User: What surface of ornithine carbamoyltransferase from Sphaerotilaceae is this nanobody meant to cover?

Target sequence: MNSNLDHRRPAPSLPFTTVDGRRRLLDAAQALYQAADAGAPQRPLRGKNIALLSESYDADDTRDLIRAATEAGAQVARIRPSEAGLHDLTTARMLGRLYDAILCEGMPAELVCTLRRETGVPVHADLCDLLPDLQAEADAEPGLPRCAGRTYLLQALLVDTLG

Starting nanobody: DVQLVESGGGLVHPGGSLRLSCAASGRTSSINSMGWFRQAPGKDREFVAAIRLKKGYAYYADSVQGRFTISRDNDKNSVYLQMNSLKPEDTAVYYCAARRSDTLPPRVSVYDYWGRGTQVTVSS

Computed backbone of the complex, before any changes:
Amino acid sequence: MNSNLDHRRPAPSLPFTTVDGRRRLLDAAQALYQAADAGAPQRPLRGKNIALLSESYDADDTRDLIRAATEAGAQVARIRPSEAGLHDLTTARMLGRLYDAILCEGMPAELVCTLRRETGVPVHADLCDLLPDLQAEADAEPGLPRCAGRTYLLQALLVDTLG
Amino acid sequence: DVQLVESGGGLVHPGGSLRLSCAASGRTSSINSMGWFRQAPGKDREFVAAIRLKKGYAYYADSVQGRFTISRDNDKNSVYLQMNSLKPEDTAVYYCAARRSDTLPPRVSVYDYWGRGTQVTVSS
Repeated sequence: MNSNLDHRRPAPSLPFTTVDGRRRLLDAAQALYQAADAGAPQRPLRGKNIALLSESYDADDTRDLIRAATEAGAQVARIRPSEAGLHDLTTARMLGRLYDAILCEGMPAELVCTLRRETGVPVHADLCDLLPDLQAEADAEPGLPRCAGRTYLLQALLVDTLG
Repeated sequence: DVQLVESGGGLVHPGGSLRLSCAASGRTSSINSMGWFRQAPGKDREFVAAIRLKKGYAYYADSVQGRFTISRDNDKNSVYLQMNSLKPEDTAVYYCAARRSDTLPPRVSVYDYWGRGTQVTVSS
């Protein structure tokens, strides 16, 4: 419901909310893999600064997200909201000035909502929750090898949701 | 064992609305996602929408995005499909389905439990 606030950034539309969106994302991941396999790896997030908000960075999914973003050319800053005092609107707005996008993993919905309203940049919550669906679809896809596919799925997801 | 019972189907004019309900009973703690498929006469059963019960994340067929909304009420072990702006091509038997897995693939073959269906007819 974004029609009553002309200058506010609307909630992002994720490609994984539709079947064709998933197909397009799998195709993008396959293209990234094919370029890298041919010796011409792409860096589609070159020049992007991304804030990753989480209270823990020990999970495999979070480490994979950071690695996928970094290999695609992004700089990823790790921010723990409990240590940064992110309940303050001034601090939230500062994040929007410093970063091109904000990723939230395991954050309260109220904080995510505040960041979407106040930062002026794309804000996405819990992208790692989509990976089981993506991996299941990718496992059925012959052009995306299992051992490398997770990285390219994450890169495709980041490009689509950040860009 | 899990049983799914659909309700709320019926006849409506184009542009109208209906709300489908699906109540789960039995070993409901074993299911983690639920959804809706539909089958029009002479066509294969096709995906409509699904939702992860714990996280509330929803998926939609492209043909219904923006018109249909799936929601859940975990206290009643139920999911709902609010169908707005109905078109004659939405005419079908709507089936509730459930999975033990917490993923939302749009494929019939991976859903573990099915209801008997409820008819939705949209006619001018």

Advisor: It is a mostly helical patch, formed by a segment near the target's N-terminus and a stretch much later in the chain. The starting nanobody has no reliable pose on it. Nothing here comes from an assay, and all structures and binding effects are a model's predictions. Residues are numbered sequentially along each chain, without an antibody numbering scheme.

User: What do Y57F, A58V and Y59H do together in the nanobody's CDR2?

Advisor: Predicted binding is weaker. The swaps remove a hydroxyl, enlarge an alanine and introduce a smaller polar ring, but neither design has a trustworthy pose, so contacts cannot say which matters. The start remains the working design.

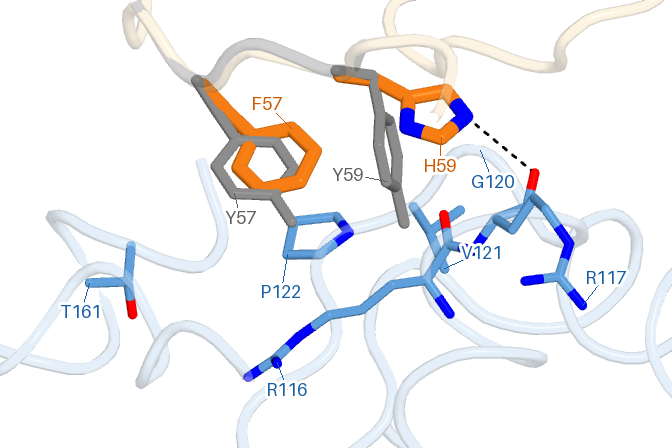
Y59H and Y57F near target R116, R117 and V121, with old side chains gray, new ones orange and target residues blue. Each close-up shows one of several predicted models, with close polar atoms joined by dashes; a bond that most other predictions lack is treated as absent in the text.

User: What about Y57R alone?

Advisor: This variant is expected to be a weaker binder. A flexible cation replaces the CDR2 ring, and the placement stays too uncertain to explain the loss.

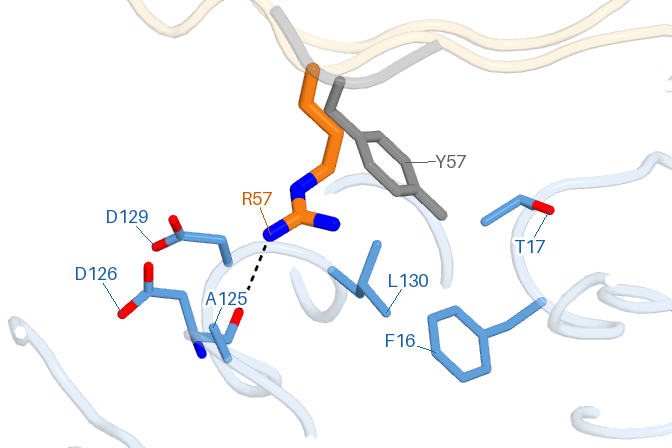
Y57R with target F16, D126, D129 and L130.

User: And R52P in CDR2, with T103K and P106F in CDR3?

Advisor: Predicted affinity is about the same, and the swaps are not kept. With no dependable pose, their effects could be small or could cancel.

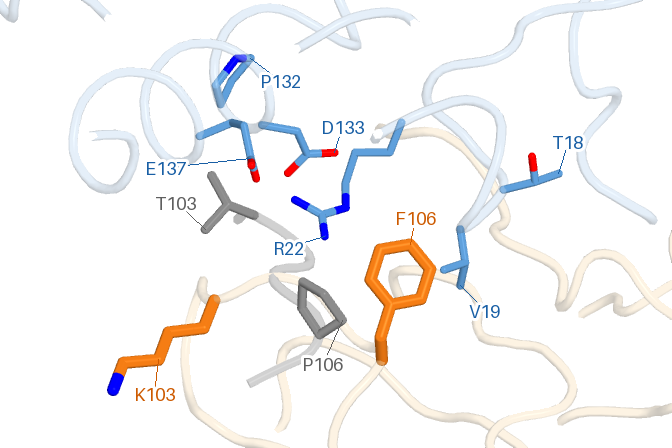
P106F and T103K with target V19, R22, P132 and D133.

User: How does R52H fare?

Advisor: Predicted affinity is lower. Histidine is shorter than arginine and mostly uncharged, but the pose is still unresolved, so no lost contact can be identified.

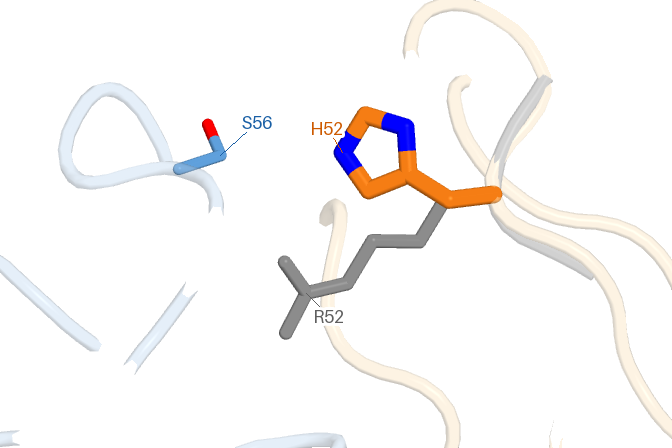
R52H near target S56.

User: What about P105G in CDR3?

Advisor: It gives weaker predicted binding. Glycine may loosen a loop that proline restrains, though there is no settled pose to support that inference.

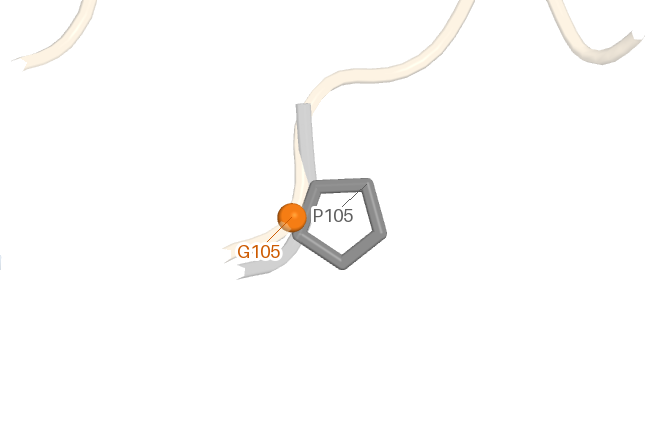
P105G, with no target residue close enough to draw.

User: And Y57F with P106Y and R107E?

Advisor: The combination is expected to be a weaker binder. CDR2 loses a hydroxyl, while CDR3 gains a ring and reverses a charge. The placement remains doubtful, and no swap can be singled out.

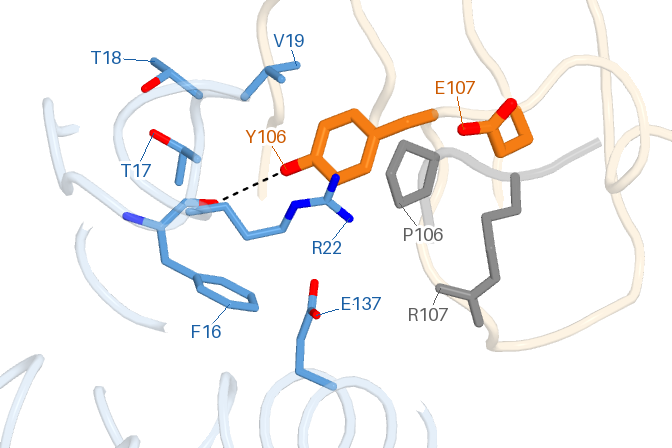
P106Y and R107E with target V19, R22 and E137.

User: What does R52L do?

Advisor: Predicted affinity is lower. Leucine replaces a CDR2 charge with hydrocarbon, again without a pose reliable enough to interpret. The working design is still the start.

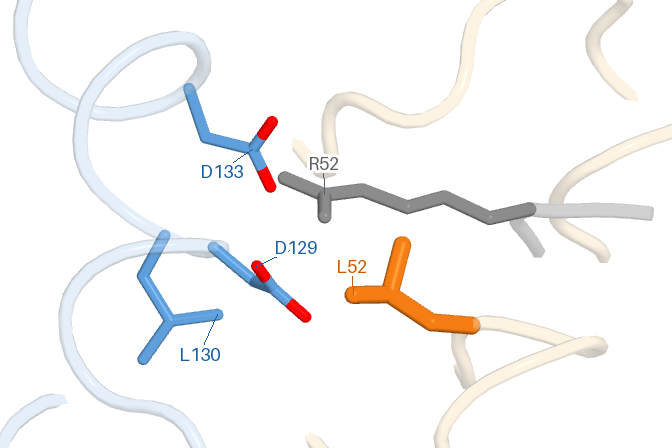
R52L with target D129, L130 and D133.

User: And R52K?

Advisor: Predicted binding is stronger, and this becomes the working design. A credible pose appears, with K52 forming a salt bridge to the target's D133 and a hydrogen bond to its D129 backbone. That acidic patch may explain why histidine and leucine do poorly. Arginine is positive too, however, so lysine's more compact tip probably matters as well.

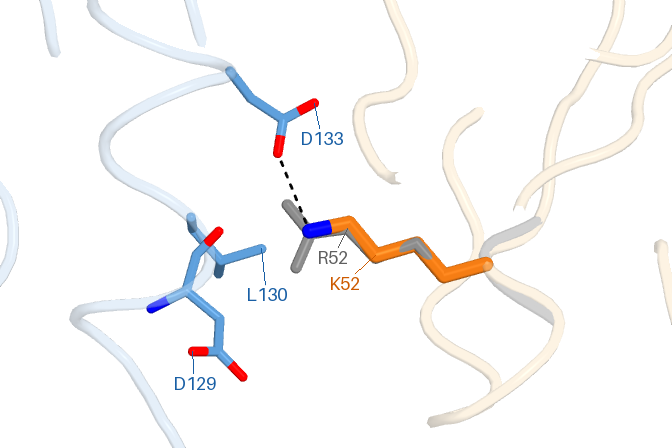
R52K with target D129, L130 and D133.

User: What about Y59F?

Advisor: Predicted affinity is much higher, so F59 is carried forward. Both rings lie against the target's T17, T18, V19 and R22, so the contacts do not explain the gain. Perhaps tyrosine's hydroxyl is costly to bury there without a good partner.

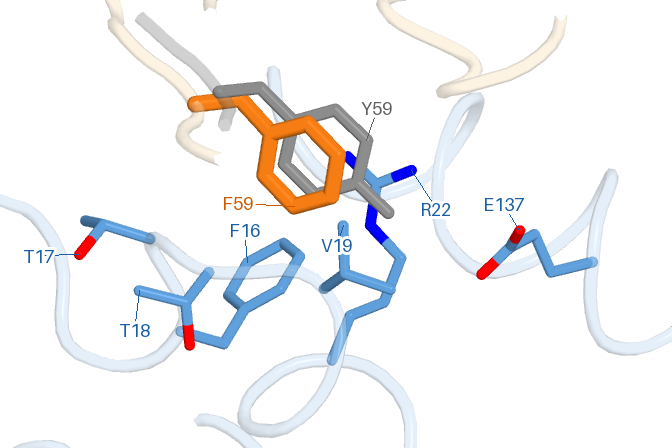
Y59F with target T17, T18, V19 and R22.

User: How does D102R in CDR3 fare?

Advisor: Predicted binding is essentially unchanged. D102 has no persistent contact, whereas R102 forms a salt bridge with the target's D129. Meanwhile, the nanobody's R107 loses its bridge to target E137, which may offset the gain. The working design keeps D102.

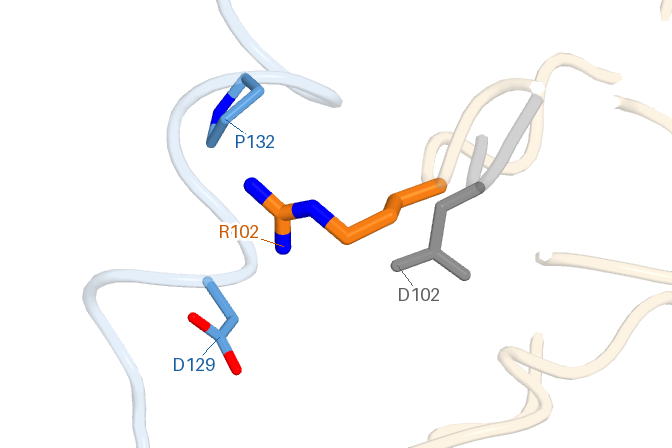
D102R with target D129 and P132.

User: And Y57F, T103N and R107L together?

Advisor: This variant is expected to be a much weaker binder, and it has no reliable pose. In the working design, Y57 rests against target L14 and D129 and hydrogen-bonds to the backbone of A125 and D126. T103 sits against target P132 and D133, and R107 pairs with target E137. Losing the hydroxyl, the threonine methyl or the charge could each hurt, but their shares cannot be separated.

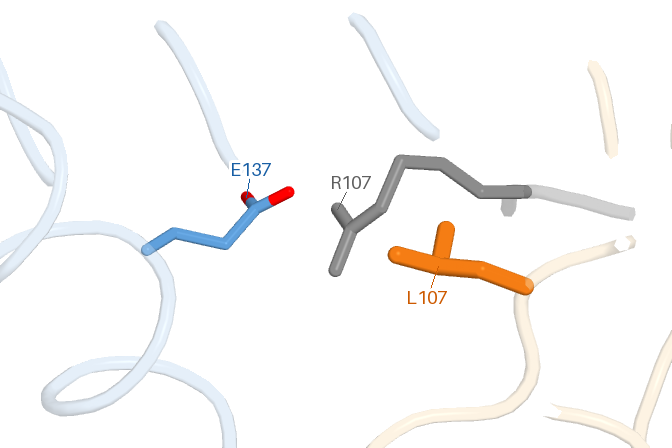
R107L near target E137, with the variant laid onto the earlier pose.

User: What does F59D do?

Advisor: Predicted affinity is far lower, and the pose becomes uncertain. Aspartate probably cannot replace the ring's broad contact with target T17, T18, V19 and R22, and burying its charge would be costly. F59 stays.

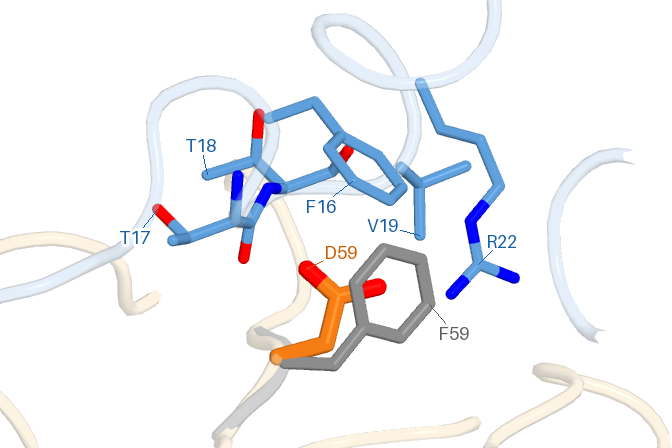
F59D near target T17, T18, V19 and R22, with the variant laid onto the earlier pose.

User: What about P105L?

Advisor: Predicted binding is stronger, and L105 joins the working design. Proline only grazes the target's R22, while leucine settles against its A136 and E137. The nanobody's Y57 also gains a hydrogen bond to target D129. Since glycine does worse here in the starting design, added nonpolar reach seems a likelier cause than simply removing proline.

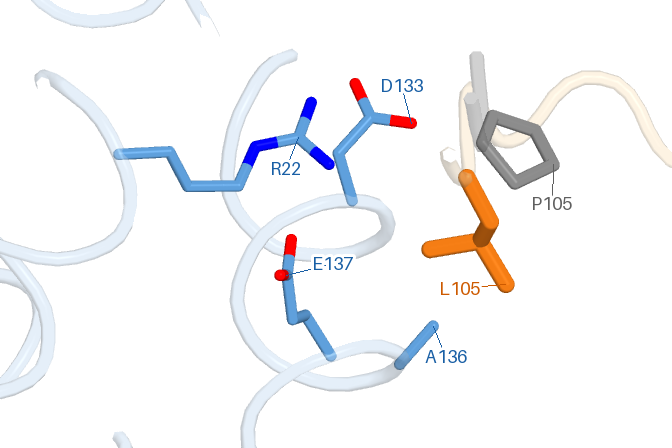
P105L with target R22, A136 and E137.

User: And A58R, F59L and L104Y?

Advisor: Predicted affinity is lower, so none is kept. R58, like alanine, only brushes the target's T17. L59 retains contact with target T17, T18, V19 and R22 but misses F16, which F59 reaches in the working design. In CDR3, Y104 preserves the backbone hydrogen bonds to target R22 and D133 and adds packing against both, while neighboring L105 loses target E137. The lost packing may outweigh the new, though no swap is isolated.

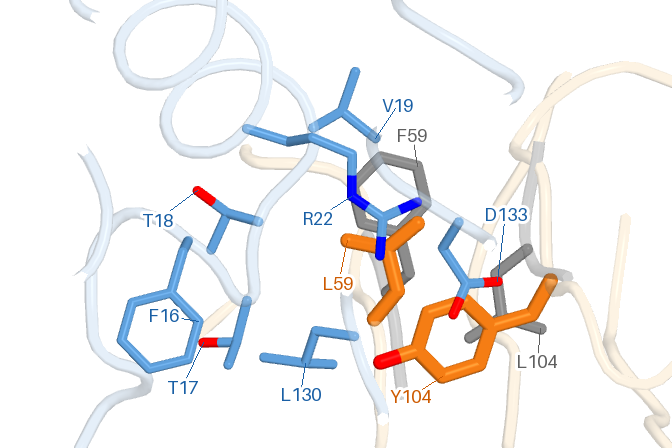
F59L and L104Y with target F16, V19, R22 and D133.

User: What about K55G and A58P in CDR2, with D102R?

Advisor: This variant is expected to be a stronger binder and becomes the working design. G55 gives up lysine's salt bridge to the target's D129, while R102, whose predecessor only skims target D133, forms one, as does K52. P58 touches target T17 as lightly as alanine does. Y57 trades its hydrogen bond to target D129 for one to the A125 backbone.

Glycine and proline may reshape CDR2 while the charges regroup. D102R alone makes little difference in the earlier design, so the credit belongs to the combination.

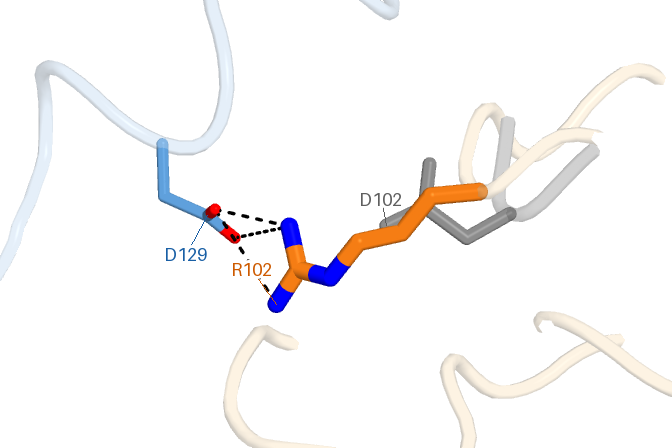
D102R with target D129.

User: Which design is best overall, and what does this target want?

Advisor: The best carries R52K, K55G, A58P, Y59F, D102R and P105L. Its modelled interface is confident, and its predicted binding is far stronger than the start's.

Final nanobody: DVQLVESGGGLVHPGGSLRLSCAASGRTSSINSMGWFRQAPGKDREFVAAIKLKGGYPFYADSVQGRFTISRDNDKNSVYLQMNSLKPEDTAVYYCAARRSRTLLPRVSVYDYWGRGTQVTVSS

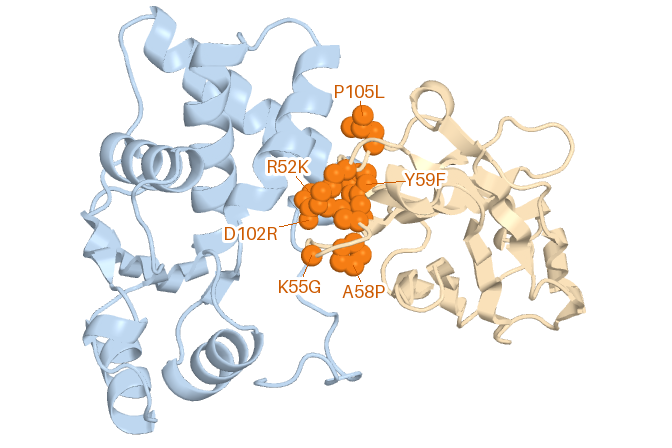
The final complex, with the target pale blue, the nanobody pale orange and changed side chains as orange spheres.

The predictions favor positive side chains facing the target's acidic D129 and D133, with lysine at nanobody position 52 and, less certainly, arginine at 102. They favor phenylalanine at 59 against target T17, T18, V19 and R22, and leucine at 105 against target A136 and E137.

The nanobody's Y57 supplies a ring against target F16 and L130 and a hydrogen bond to the A125 backbone. T103 covers target P132, D133 and A136, while the L104 backbone bonds to target R22 and D133. P106 and framework F47 meet target V19, and framework Y60, D62 and Q65 line the target's T17–D20 segment.

In the nanobody, the predictions argue against aspartate or a return to tyrosine at 59. With less certainty, since those poses are unreliable, they also disfavor histidine or leucine at 52, arginine at 57 and glycine at 105. An added salt bridge need not raise predicted affinity when another is lost.